# Shaping a minibinder against a hemerythrin domain

The target was a bacterial hemerythrin domain-containing protein.

Target sequence: MSSIRDFMSLHHRDCDGLFTDVENSVAASRWDKATAQWPLFLKELFHHFEMEERVLFPRFEQETGMTDGPTAMMRMEHDQMRSVTESLAAAMSKQDRSAFLGLAESMMVLLQQHNMKEEQILYPMTDRALSDVAEVLNSMKNV

Starting binder, 78 residues: MVKYEDLSLELKRKVRKRYLKSKEKALKEASKIVKELSKKSGIPLTKLEVALFFEVEEYFDKNPTEEMLKILEEMKKQ

Predicted complex (target, then binder):
Amino acid sequence: MSSIRDFMSLHHRDCDGLFTDVENSVAASRWDKATAQWPLFLKELFHHFEMEERVLFPRFEQETGMTDGPTAMMRMEHDQMRSVTESLAAAMSKQDRSAFLGLAESMMVLLQQHNMKEEQILYPMTDRALSDVAEVLNSMKNV
Amino acid sequence: MVKYEDLSLELKRKVRKRYLKSKEKALKEASKIVKELSKKSGIPLTKLEVALFFEVEEYFDKNPTEEMLKILEEMKKQ
Repeated sequence: MSSIRDFMSLHHRDCDGLFTDVENSVAASRWDKATAQWPLFLKELFHHFEMEERVLFPRFEQETGMTDGPTAMMRMEHDQMRSVTESLAAAMSKQDRSAFLGLAESMMVLLQQHNMKEEQILYPMTDRALSDVAEVLNSMKNV
Repeated sequence: MVKYEDLSLELKRKVRKRYLKSKEKALKEASKIVKELSKKSGIPLTKLEVALFFEVEEYFDKNPTEEMLKILEEMKKQ
């Protein structure tokens, strides 16, 4: 049986890999490749956010009563990252290598710090607090 | 003085990886301490974890570039 921590951490690695692929292509000025890779990254990143925002976070908030805690902060950081992806997309459309790579560094730091707080603190809290982890995992997989 | 943004992508990745690994190690150690504190004090583990979460958040809100420059300097000593 998989845990929320294990399942979601694995998906964090998938998203990390997809972003690295885009970054590599932009660094090599392979704009056709970068443009093809970009929607693959966005799909998985936004899918990750949707699993949390539609299933995991509401269930944790409901079962613990904690609505102003870690999940509220994570929702805020999701919005920050959505904003950064818009700036990244703009830099890609202009084929502005320097702007893209600068924003990408900021995005990677933001994303990795976000993921670390979830993996080390929040996900273990959810695995412990939720009464039916298997049901929550199944629901997230169907998002 | 070398600006962080002028570093090669390869070097930025090495510095970032070391930065994040250092933070991950610290969080793992802090999580162990929080568990032990909960057992000894009777304070609920979840309450201590929330406190840790926001302590980490304040720490991460500092200038990550400044922290990465410090790591770059440490790497030069090796």

The site was mostly helical. The binder's first helix ran past target E23 and N24 and along the stretch from E105 to Q120, while its second covered a largely nonpolar patch around target P70, M73, M74 and I121. All structures and outcomes here are computed predictions, and none was checked by experiment. Swaps always refer to binder residues, and each design was built on the best so far, the incumbent.

## 1. Y19H and F60Y

Together, Y19H and F60Y were predicted to be neutral for binding. H19 hydrogen-bonded to target Q112 instead of Q113. The loop residue F60 had rested on target Q113 and K117, whereas tyrosine only grazed Q113. The replacement hydrogen bond may have limited any cost, and the starting binder remained the incumbent.

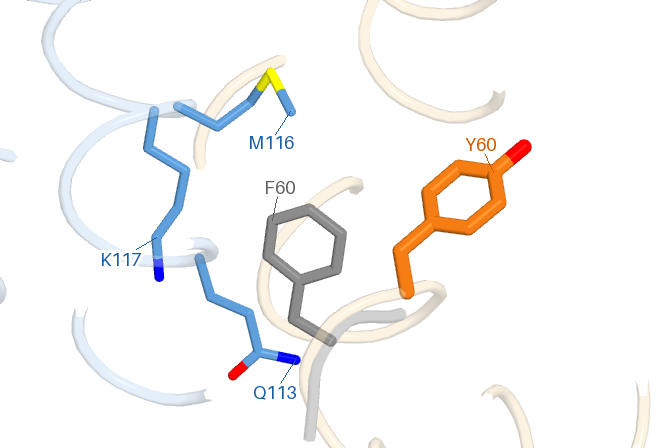
F60Y near target Q113, M116 and K117, with the old side chain gray, the new one orange and target residues blue. In every panel, a dashed line is a polar contact in that particular model; the text follows the consensus of the predictions, so the two can differ.

## 2. R16L, L52R and P64N

Following R16L, L52R and P64N, the binder was expected to bind less tightly. On the first helix, L16 still met target M108 and V109 but could not reproduce arginine's salt bridge to E105, a plausible cost. R52 kept the contact with target I121, and N64 traded packing on V109 for a hydrogen bond to Q113.

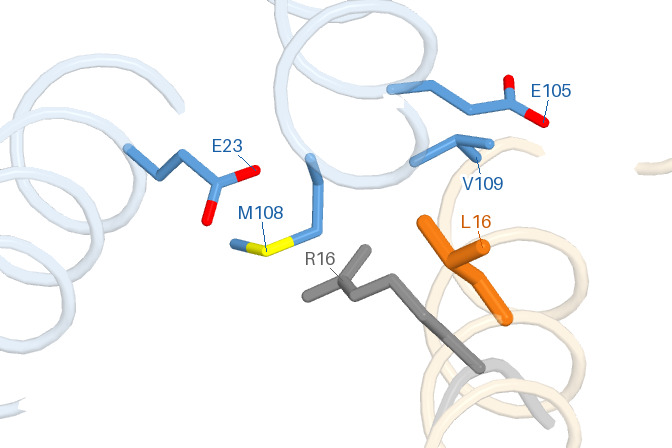
R16L with target E23, E105, M108 and V109.

## 3. L20F and F60L

According to the prediction, the L20F and F60L variant bound better, and it became the incumbent. L20, on the first helix, had touched target Q112 and M116; the broader phenylalanine also reached V109 and Q113. L60 kept Q113 but let go of K117, and binder Y19 lost its hydrogen bond. The ring's wider coverage was the likeliest benefit, though neither swap was tried alone.

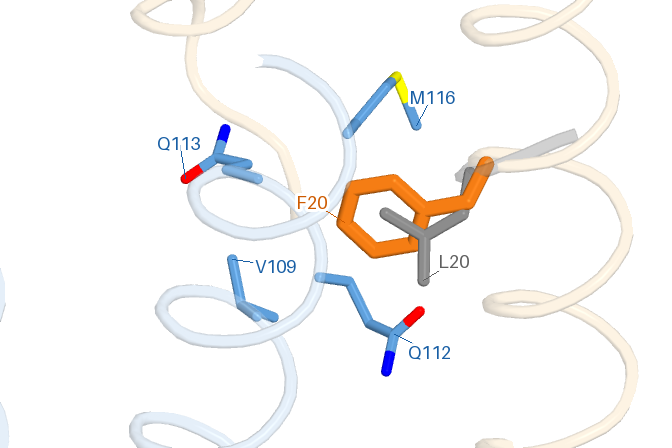
L20F with target V109, Q112, Q113 and M116.

## 4. K23R, E24K and F53M

Swapping in K23R, E24K and F53M left a weaker predicted binder. R23 stayed on target M116. K24 removed a like-charge pairing with target E119 but also lost the hydrogen bond to Q120. On the second helix, M53 gave up target M73 and K117 and picked up L122. Either set of losses could have mattered.

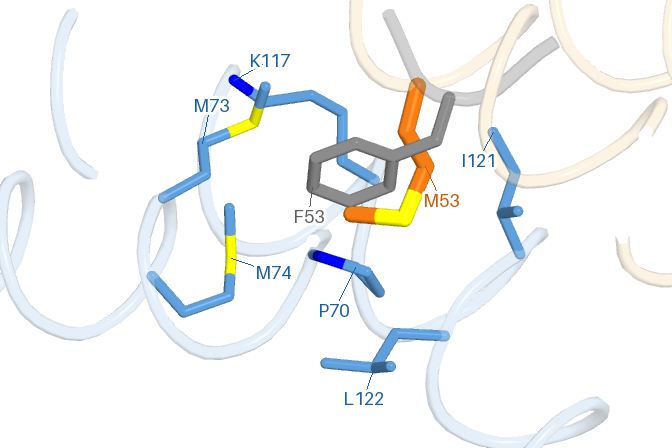
F53M with target P70, M73, M74, K117, I121 and L122.

## 5. R13D and V50H

Carrying R13D and V50H, the binder was predicted to be far weaker. R13 had formed a salt bridge with target E23 and a hydrogen bond with N24; aspartate, short and charged like E23, held neither. V50 had sat against target M66 and P70, which the larger, more polar histidine only brushed. Both helices thus lost contacts, perhaps explaining the size of the drop.

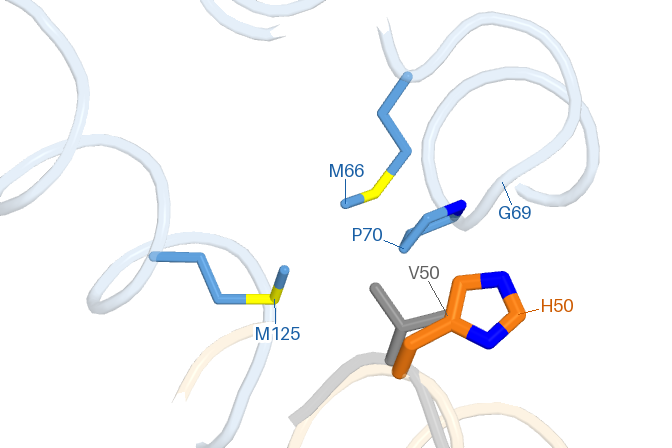
V50H with target M66, G69, P70 and M125.

## 6. R13K, L52I and L60Y

Once R13K, L52I and L60Y were introduced, modelled binding became weaker. K13 kept the hydrogen bond to target N24 but lost E23 despite its positive charge. I52 still met target I121, while Y60 hardly reached Q113. A new salt bridge from binder D61 to target K117 apparently did not compensate.

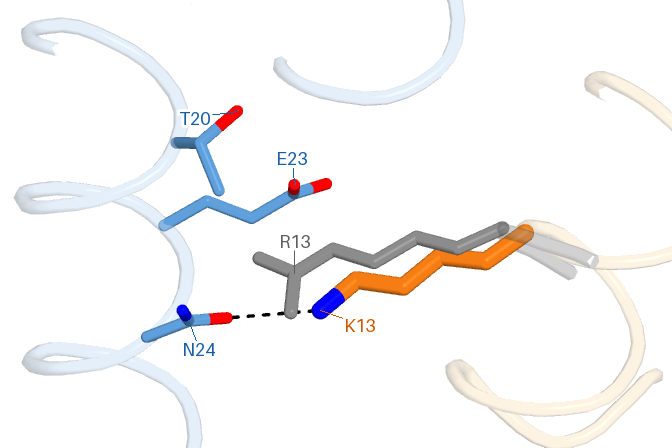
R13K with target T20, E23 and N24.

## 7. E57Y and L60H

E57Y with L60H was likely neutral for binding, so the incumbent stood. On the second helix, E57 had paired with target K117 while lying near the like-charged E77. Tyrosine replaced both charge interactions with packing on those residues and M73. H60 made no lasting contact. Gains and losses may have cancelled.

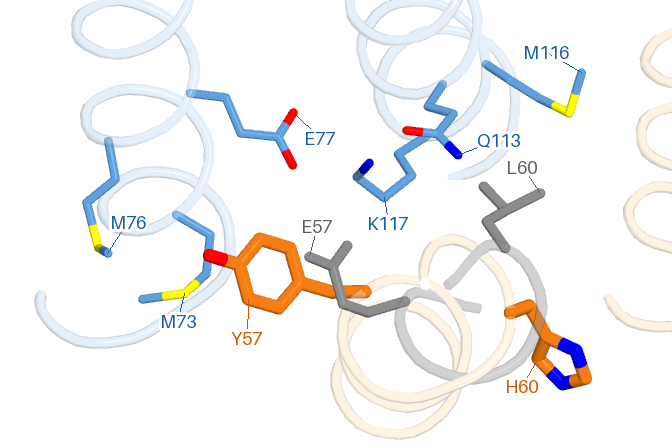
E57Y and L60H with target M73, E77, Q113 and K117.

## 8. L11E, V50A and F53M

Following L11E, V50A and F53M, the binder was expected to bind about as tightly as the incumbent, which was retained. Position 11 had no stable contact either way. A50 still reached target M66 and P70, and M53 exchanged M73 for L122. The patch seemed to accept these alternative nonpolar side chains.

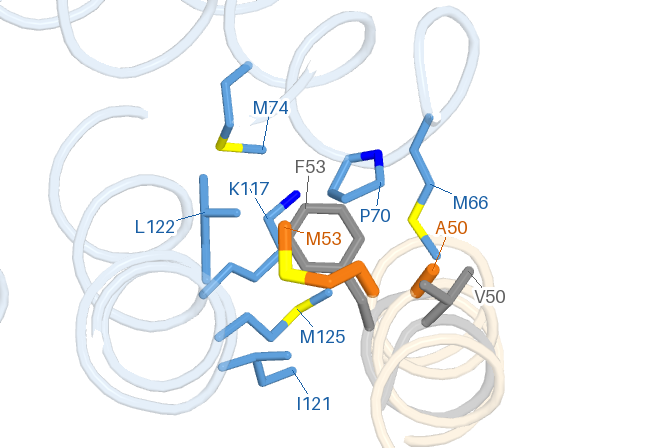
F53M and V50A with target M66, P70, M74, I121 and L122.

## 9. F20T and P64I

In the prediction, the F20T and P64I variant bound worse. The small, polar T20 hydrogen-bonded to target Q112 and kept M116, but left V109 and Q113. In the loop, I64 sat more firmly on target V109 than proline had. These gains probably could not replace the ring's broad surface.

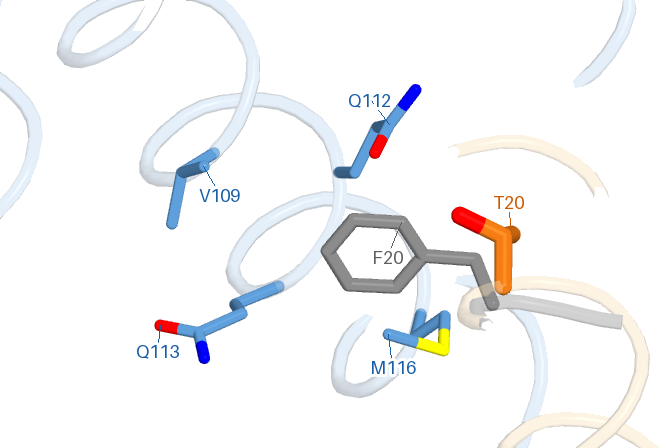
F20T with target V109, Q112, Q113 and M116.

## 10. R16K, L45I and F53I

Swapping in R16K, L45I and F53I lowered the predicted affinity. K16 preserved the salt bridge to target E105 but lost M108, and I45 drew back from R128. The shorter, branched I53 gained target L122 while dropping M73, M74 and K117. Reduced packing was a plausible cause, though it could not be pinned on one swap.

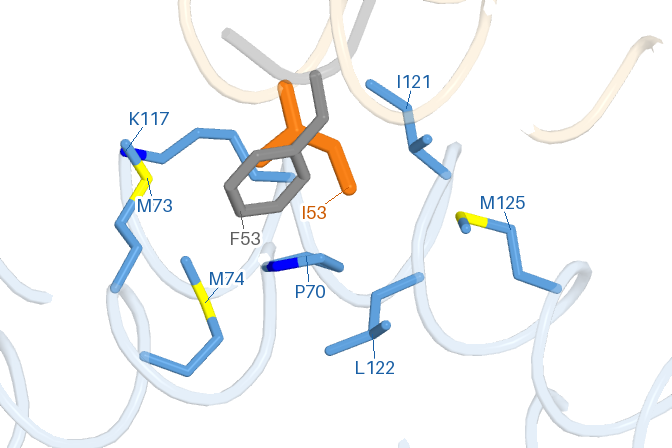
F53I with target P70, M73, M74, K117, I121 and L122.

## 11. R13Q, L27V and T46L

Carrying R13Q, L27V and T46L, the binder was predicted to be stronger, and it became the incumbent. Q13 hydrogen-bonded to both target E23 and N24, so a positive charge there appeared dispensable, and binder R16 now also formed a salt bridge with E23. V27 shifted from target M116 to I121, keeping Q120. On the second helix, L46 gave up threonine's hydrogen bond to target R128 and nestled against target F60, M66 and M125. Covering that greasy surface probably helped, although the swaps were not separated.

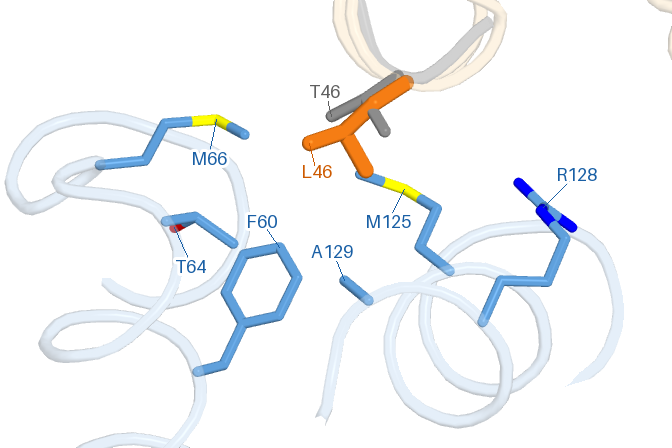
T46L with target F60, M66, M125 and R128.

## 12. E24Y and L60Y

Once E24Y and L60Y were introduced, the computed affinity fell. Y24 lay across target M116, E119 and Q120, moving its hydrogen bond from Q120 to E119. Y60 added target M116 to Q113 and K117. Binder F20 lost M116 and binder K28 lost Q120, but with so much gained, the contacts did not clearly explain the result.

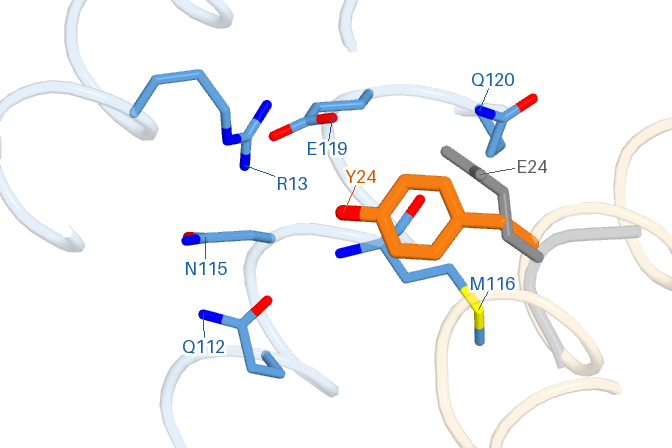
E24Y with target M116, E119 and Q120.

## 13. S31V, F53M and F54V

The combination of S31V, F53M and F54V was likely detrimental to binding. Position 31 stayed at the fringe of target Q120 and I121, and M53 again exchanged M73 for L122. F54 had covered target G69, P70 and M73, while valine reached only M73. Since F53M had been tolerated in design 8, the smaller residue 54 was a reasonable suspect.

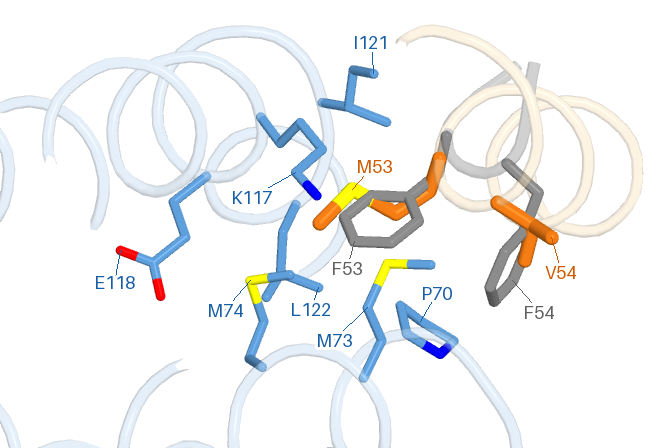
F53M and F54V with target P70, M73, M74, I121 and L122.

## 14. V50A and F53M

Following V50A and F53M, predicted binding stayed about level, and the incumbent remained. A50 held target M66 and P70, and this time the flexible methionine met all of phenylalanine's partners. As in design 8, preserved nonpolar coverage may explain why the pair was tolerated.

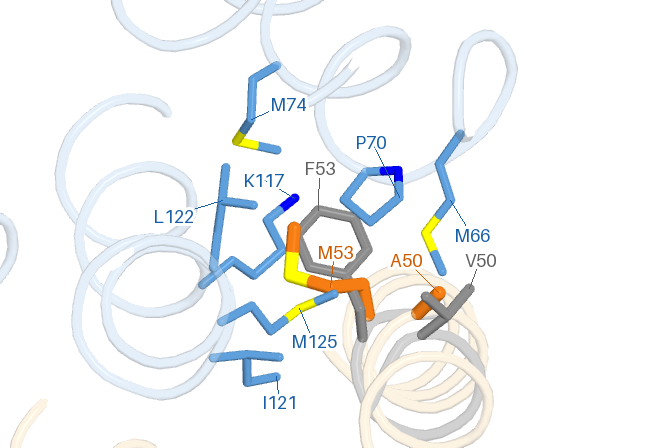
F53M and V50A with target M66, P70, M74, K117 and I121.

## 15. E24D and E57D

According to the prediction, the E24D and E57D variant bound much like the incumbent, which was kept. The shorter D24 withdrew from target E119 and retained the hydrogen bond to Q120. D57 preserved the salt bridge to target K117 and still lay near E77. With the main polar links intact, length seemed to matter little.

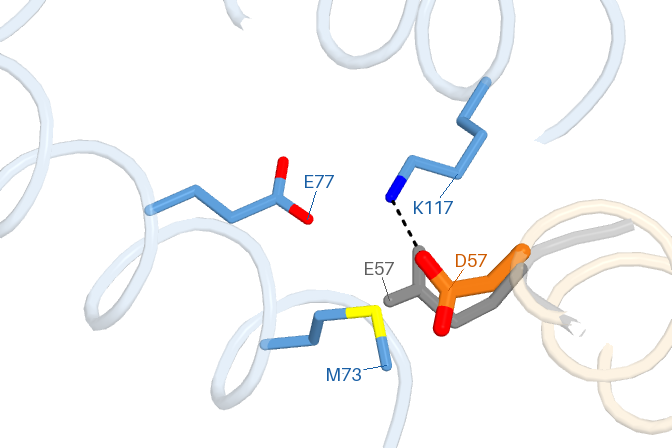
E57D with target M73, E77 and K117.

## 16. R16Y and F20L

Swapping in R16Y and F20L left a far weaker predicted binder. Y16 rested on target M108 and V109 but forfeited the salt bridges to E23 and E105. L20 kept only target Q112, and binder Y4 lost its packing on E105. Neighbouring anchors on the first helix had been stripped together, which probably accounted for the large decline.

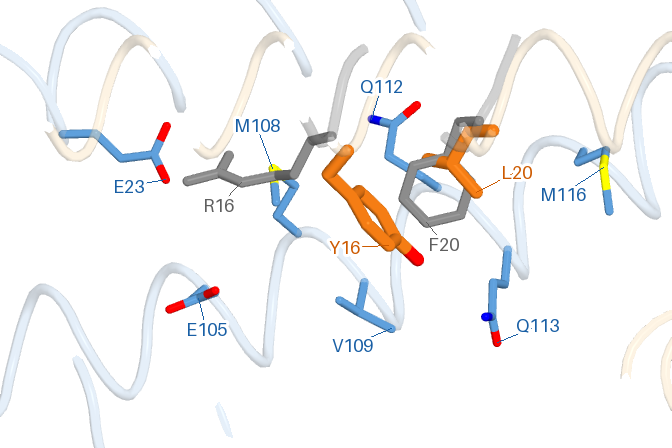
R16Y and F20L with target E23, E105, V109, Q112, Q113 and M116.

## What this target wants from a binder

Design 11 was the best overall, carrying L20F and F60L along with R13Q, L27V and T46L. It was predicted to bind far better than the start, with a confidently modelled interface.

Final binder: MVKYEDLSLELKQKVRKRYFKSKEKAVKEASKIVKELSKKSGIPLLKLEVALFFEVEEYLDKNPTEEMLKILEEMKKQ

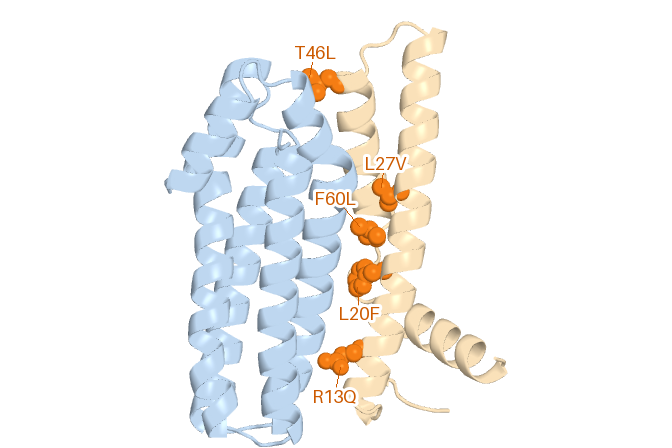
The final complex, with the target pale blue, the binder pale orange and side chains that differ from the start as orange spheres.

Because swaps came in groups, preferences at single positions remain inferences. On the binder's first helix, the predictions favored arginine at 16 to span target E23 and E105, and phenylalanine at 20 to cover V109, Q112, Q113 and M116. Position 13 did best as a polar residue reaching both target E23 and N24, as glutamine did. An acid at 24 that hydrogen-bonded to target Q120 and a valine at 27 against I121 also suited the site.

On the second helix, they favored nonpolar coverage: leucine at 46 against target F60, M66 and M125, valine or alanine at 50, and phenylalanines at 53 and 54 around target P70 and M73. Methionine at 53 was tolerated alongside A50, and position 57 accepted either acid or tyrosine. Leucine served at loop position 60, where tyrosine never accompanied a gain.

The predictions argued against replacing binder R16, shrinking F20 or F54, and placing aspartate or lysine at 13, lysine or tyrosine at 24, histidine at 50 or isoleucine at 53.